The target was an RNA-binding S4 domain-containing protein from Bacteroidota.

Target sequence: MDKLRVDKWLWSVRIFKTRTLATNNCKKGNIKINGEKAKASANISVGDEIGVHKNGFNLVFKVQKLIAKRVGAPLAVECYEDHTSEEELNKFNDWFIGKARPEIREKGAGRPTKKERRTLEDFKDGFID

Starting nanobody sequence: QLQLVESGGGLVQAGGSLRLSCTASGFAALMGWFRQGPGKEREFVASIYTTRRPTYYADSVKGRFTISRDNAKNTLYLQMNSLKSEDTAVYYCAALEQPTFLDMDGDLYWGKGTRVTVSS

All structures and effects on binding were computed rather than measured.

## Candidate 1

The binder changes were L to R at position 30 and F to V at position 101. L30 had rested against target F96, and F101 against target F92. The variant was predicted to underperform the starting design by a wide margin. It could not be placed reliably, but adding charge and removing a ring probably suited these two helical aromatic residues poorly.

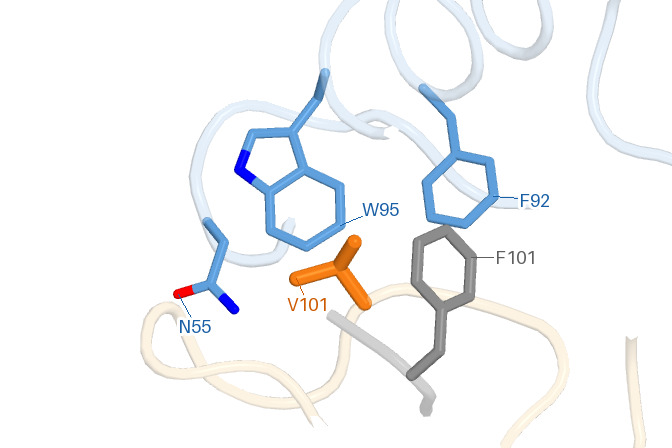
F to V at position 101 with target N55, F92 and W95 (old side chain gray, new one orange, target residues blue). Each close-up shows one of several predicted models, with close polar atoms joined by dashes; a bond that most other predictions lack is treated as absent in the text.

## Candidate 2

G to W at position 106 was paired with L to W at position 108. Binder G106 had no stable partner, whereas L108 lay against target W95 and F96. Predicted recognition was poorer than in the starting design. No dependable binding mode emerged; two indole rings may have been too bulky here.

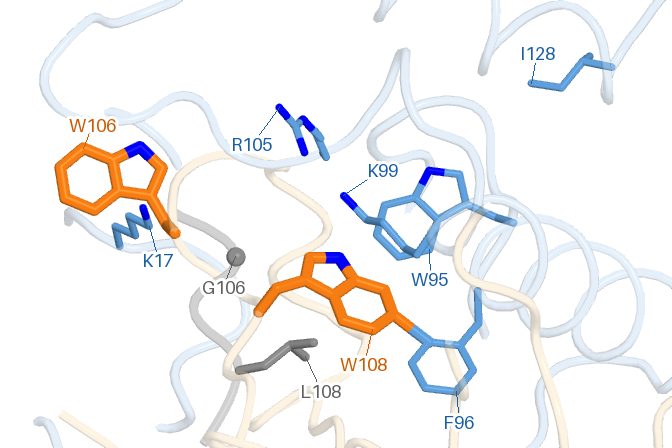
The changes to W at positions 106 and 108, with target K17, W95, F96, K99, R105 and I128.

## Candidate 3

This candidate combined L to N at position 96 with D to I at position 103. Binder L96 had touched target W95 and F96, and D103 had formed a salt bridge with target K54. The sequence was predicted to bind more loosely than the starting design. Its placement was uncertain, but either a polar amide beside aromatic rings or the missing charge could account for this.

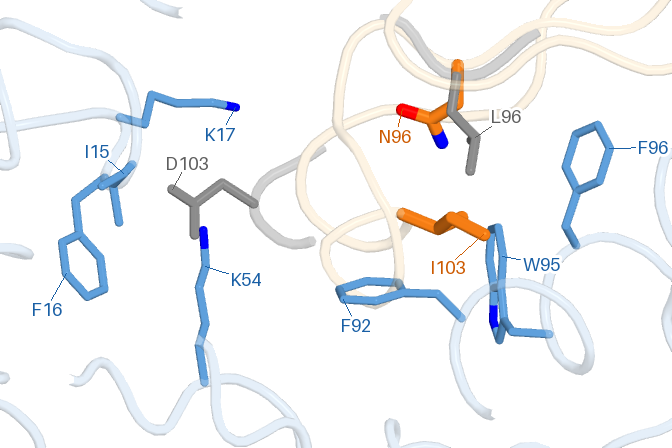
L to N at position 96 and D to I at position 103, overlaid on the earlier pose, with target I15, F16, K17, K54, F92, W95 and F96.

## Candidate 4

The changes were R to N at position 52, Y to H at position 56 and T to K at position 100. Binder R52 had no regular contact, Y56 hydrogen-bonded to target N90 and touched N93, and T100 met target I15. Predicted affinity decreased relative to the starting design. Without a reliable pose, the cause remained unresolved.

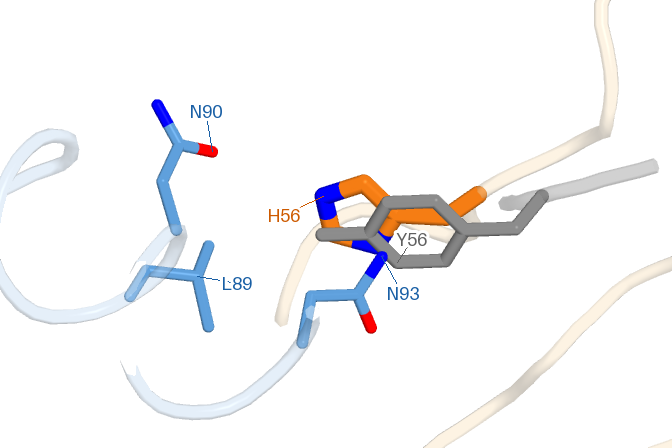
Y to H at position 56 with target L89, N90 and N93.

## Candidate 5

P to I at position 54, P to R at position 99 and F to D at position 101 were assessed together. Binder P54 had no stable partner, P99 grazed target L59 and Y80, and F101 lay against target F92. The binder was predicted to outperform the starting design, and all three changes were carried forward.

The new residues made only marginal contacts, and R99 sat near the like charge of target K17. However, the binder shifted, and its R52 gained a salt bridge to target D82 and a hydrogen bond to that residue's backbone. Replacing two prolines may have let the loops settle differently, making the benefit indirect.

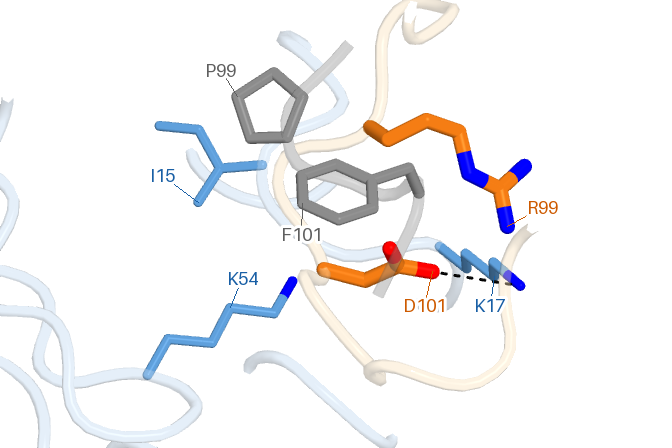
P to R at position 99 and F to D at position 101, old binder overlaid on the new pose, with target I15, K17 and K54.

## Candidate 6

The changes were L to F at position 30, L to A at position 96 and T to P at position 100. Binder L30 had contacted target F92 and F96, L96 target F92 and W95, and T100 target R14, I15 and K54. Predicted recognition improved over the best design so far, and all three changes were kept.

In a shifted pose, F30 retained the leucine's partners, A96 met target W95 and F96, and P100 settled against target F57, F92 and W95. Two rings and a small methyl group plausibly fitted this aromatic surface better, although no single change could be credited.

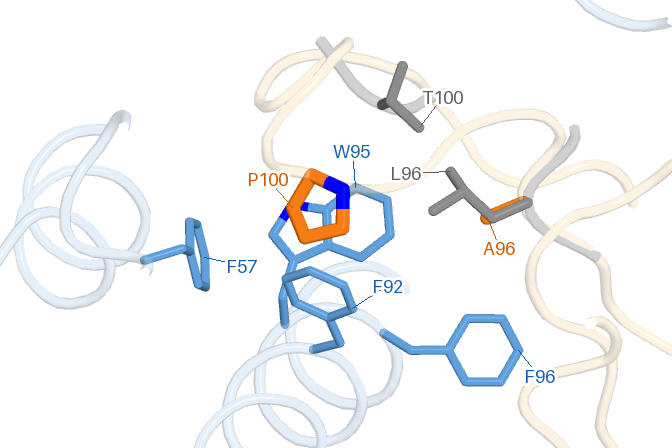
L to A at position 96 and T to P at position 100, old binder overlaid on the new pose, with target F57, F92, W95 and F96.

## Candidate 7

A to S at position 29 accompanied L to V at position 108. Binder A29 made no lasting contact, while L108 spanned target F96, K99 and A100. Modelled binding was looser than in the best design so far. S29 found no partner, V108 no longer reached target A100, and binder R99 lost its hydrogen bond to target Y80. Valine may have been too short for this patch.

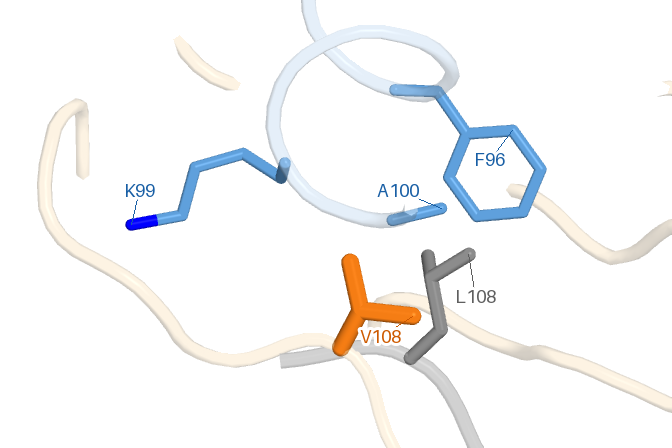
L to V at position 108 with target F96, K99 and A100.

## Candidate 8

This candidate carried D to E at position 105 and L to I at position 108. Binder D105 had a backbone hydrogen bond to target K99, and L108 touched target F96, K99 and A100. Predicted affinity fell far below that of the best design so far. I108 kept the same partners, but E105 lay near target E121. Repulsion between the carboxylates was a likely contributor, though isoleucine's different branching may also have mattered.

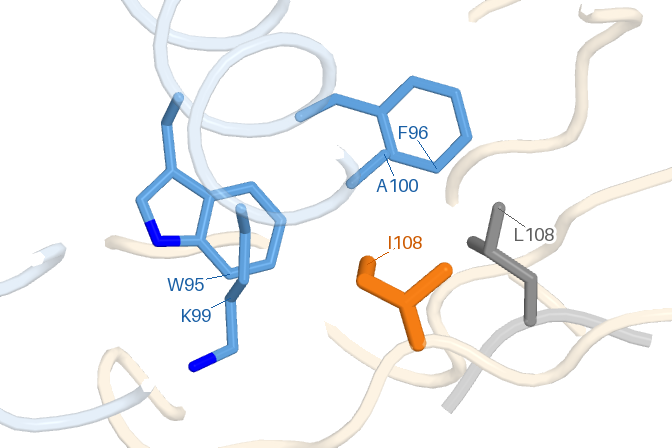
L to I at position 108 with target W95, F96, K99 and A100.

## Candidate 9

The changes were T to S at position 50, Q to P at position 98 and G to D at position 106. Binder T50 had no regular partner, Q98 brushed target W95, and G106 made a backbone hydrogen bond to target K99. The variant was predicted to underperform the best design so far.

D106 preserved that bond, while S50 and P98 had no stable contacts. The binder moved, losing hydrogen bonds from its Y56 to target L89 and its R99 to target Y80. Adding proline and removing glycine may have constrained the loop unfavorably.

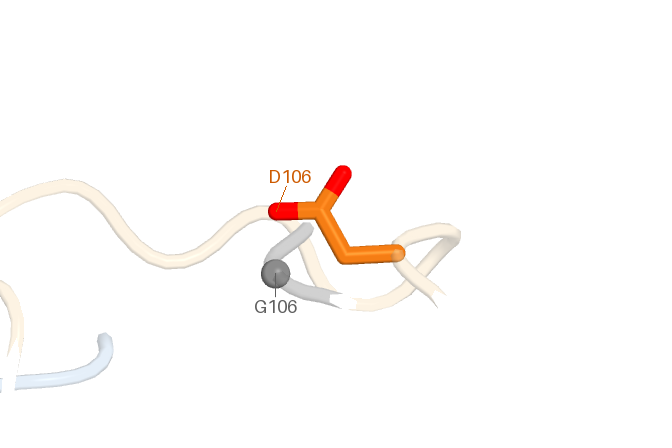
G to D at position 106, old binder overlaid on the new pose, with no target residue near enough to draw.

## Candidate 10

Q to P at position 98 and G to D at position 106 were combined with L to V at position 108. The original residues had respectively grazed target W95, bonded to target K99, and touched target F96, K99 and A100. Computed recognition was poorer than in the best design so far. In the shifted complex, P98 reached target F92, but D106 lost the bond and V108 exchanged target A100 for W95. Each change had appeared in an earlier unfavorable combination, but none had been tested alone.

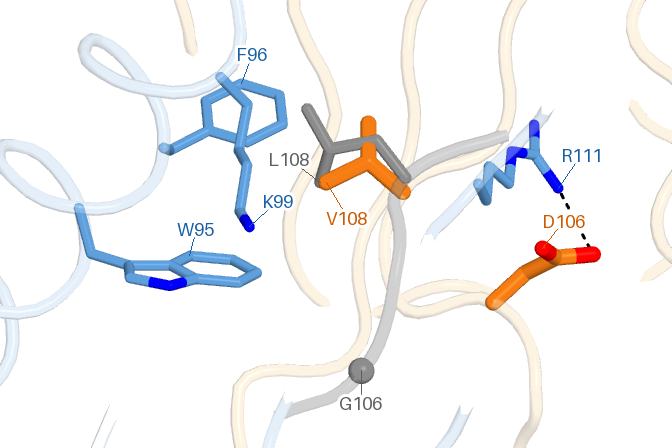
G to D at position 106 and L to V at position 108, old binder overlaid on the new pose, with target W95, F96, K99 and R111.

## Candidate 11

T to L at position 51 was paired with E to D at position 97. Binder T51 had only skimmed target D82, and E97 had no consistent contact. The sequence was predicted to bind more tightly than the best design so far, and both changes were retained.

L51 rested against V77 on a target helix, a nonpolar pairing that plausibly helped. D97 remained without a partner, but an indirect contribution was possible: in the same loop, binder D107 gained a salt bridge with target R117 as binder D105 lost its bond to target K99.

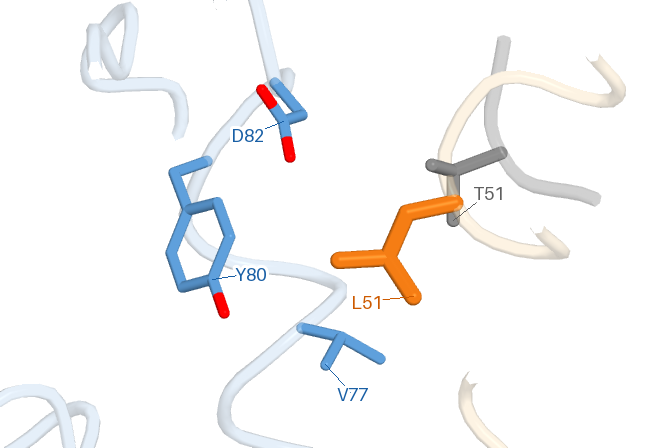
T to L at position 51 with target V77, Y80 and D82.

## Candidate 12

The changes were Y to K at position 49, Y to H at position 56 and L to Y at position 102. Binder Y49 had hydrogen-bonded to target D82 and touched L89 and F92; Y56 bonded to target N90 and the L89 backbone; L102 met target I15. Predicted affinity dropped sharply from the best design so far. No trustworthy pose was obtained, but losing two tyrosines that supplied both packing and hydrogen bonds was a plausible cause.

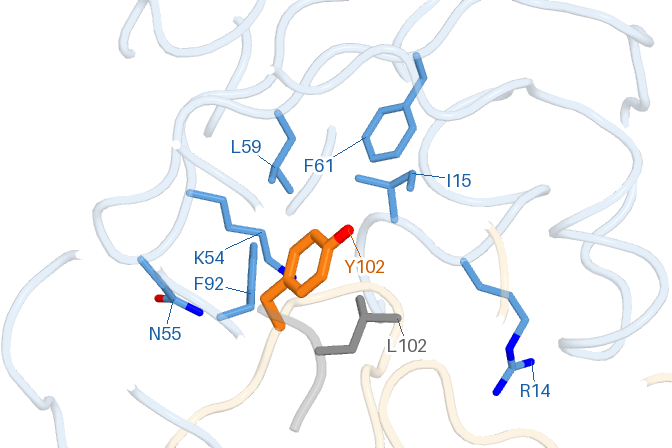
L to Y at position 102 with target R14, I15, K54, N55, L59, F61 and F92.

## Candidate 13

G to F at position 32 and R to M at position 99 were assessed. Binder G32 had scarcely reached target F96, while R99 lay against target F61 and F92 and hydrogen-bonded to target Y80. The binder was predicted to underperform the best design so far.

F32 engaged target F96, but the pose moved and binder F34 and S47 lost contact with that ring, suggesting crowding. M99, lacking arginine's hydrogen-bond donors, only grazed target K54 and Y80.

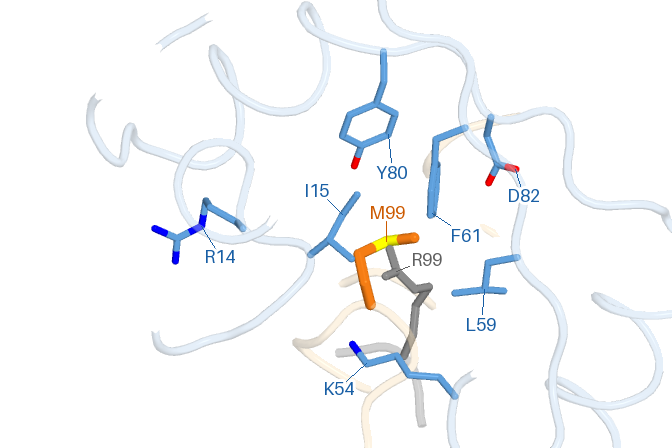
R to M at position 99 with target R14, I15, K54, L59, F61, Y80 and D82.

## Candidate 14

This candidate combined D to P at position 105 with L to V at position 108. Binder D105 had touched target K114, and L108 target F96, K99 and A100. Predicted recognition was much poorer than in the best design so far. P105 had no stable partner, V108 again missed target A100, and binder Y49 and R99 left target F92 as the pose shifted. Proline may have distorted the loop, compounding the shorter reach of valine.

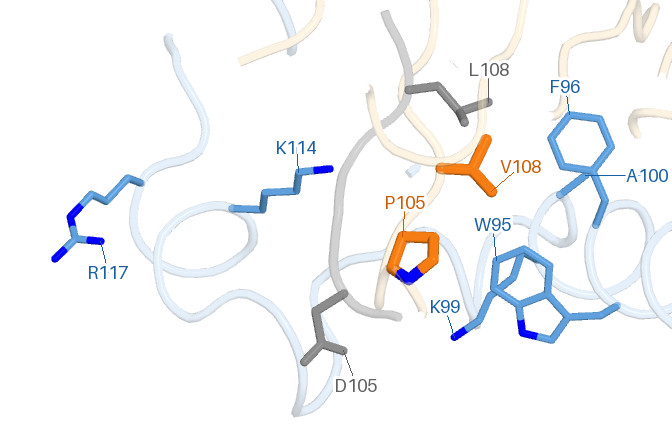
D to P at position 105 and L to V at position 108, with target W95, F96, K99, A100, K114 and R117.

## Candidate 15

The changes were S to T at position 47, R to L at position 99 and L to P at position 102. Binder S47 had hydrogen-bonded to target N93 and touched F96, R99 engaged target F61, Y80 and F92, and L102 met target I15. The sequence was predicted to bind far more loosely than the best design so far.

T47 kept serine's contacts, whereas L99 moved to target K54 and L59, and P102 to target N55. Binder D101 lost its backbone hydrogen bonds to target K54 and N55, which suggested that loop rearrangement was the main cost.

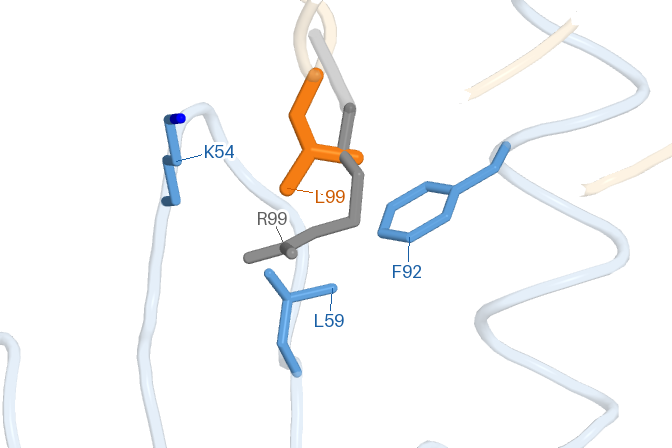
R to L at position 99, old binder overlaid on the new pose, with target K54, L59 and F92.

## Candidate 16

R to N at position 52 accompanied P to V at position 100 and D to P at position 105. Binder R52 had hydrogen-bonded to the target backbone at D82 and T84, P100 lay against target F57, F92 and W95, and D105 touched target K114. Computed affinity decreased greatly from the best design so far.

In the altered pose, N52 only brushed target D82 and L89, V100 grazed target N55, and P105 had no lasting contact. Asparagine probably lacked arginine's reach, but all three sites lost interactions.

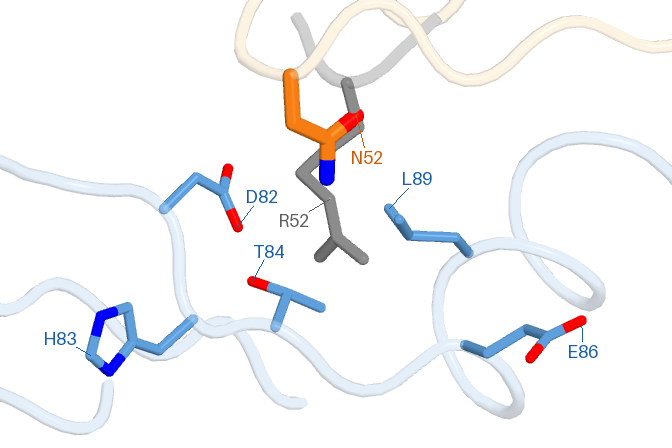
R to N at position 52 with target D82, H83, T84, E86 and L89.

## Candidate 17

P to V at position 100 was paired with L to Y at position 102. Binder P100 had contacted target F57, F92 and W95, and L102 target I15. The variant was predicted to underperform the best design so far. The pose shifted, leaving V100 without a regular partner and Y102 against target K54, which lost its bond to the binder's D101 backbone. As in candidate 16, proline's ring may have helped hold the loop against the aromatic surface.

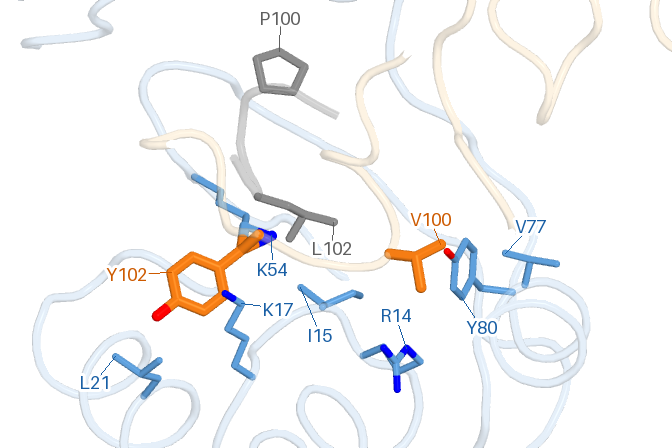
P to V at position 100 and L to Y at position 102, with target R14, I15, K17, L21, K54, V77 and Y80.

## Final design and target preferences

Candidate 11, which included the changes from candidates 5 and 6, was the best overall. It was predicted to bind far better than the starting design, with moderate confidence in the modelled interface.

Final sequence: QLQLVESGGGLVQAGGSLRLSCTASGFAAFMGWFRQGPGKEREFVASIYTLRRITYYADSVKGRFTISRDNAKNTLYLQMNSLKSEDTAVYYCAAADQRPDLDMDGDLYWGKGTRVTVSS

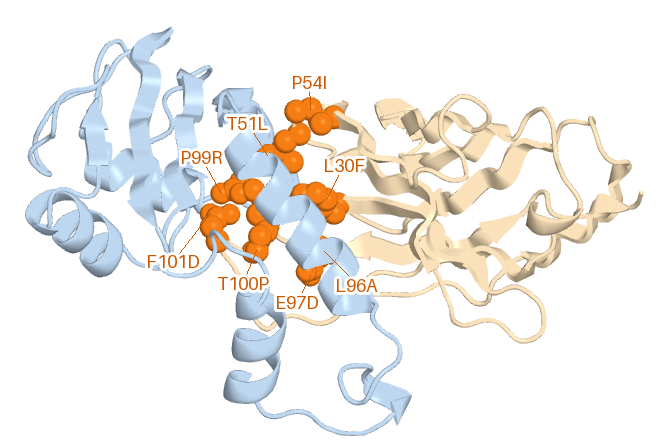
The final complex, with the target pale blue, the binder pale orange and side chains differing from the start as orange spheres.

The predictions favored covering the target's helical F92, W95 and F96 with nonpolar binder residues of matched size: aromatic rings at positions 30 and 34, alanine at 96, proline at 100 and leucine at 108. Leucine at 51 extended this coverage to target V77.

Around that core, they favored hydrogen-bonding side chains: serine at 47 for target N93, tyrosines at 49 and 56 for target D82 and N90, and long arginines at 52 and 99 for the target's D82 and T84 backbone and Y80, respectively. Binder D101 supplied backbone bonds to target K54 and N55, and acidic D107 paired with target R117.

The predictions disfavored variants with charge at binder position 30, bulk at 32, proline at 98, glutamate or proline at 105, or replacements for L102, G106 or L108. Because every candidate carried several changes, these preferences remained inferences from combinations.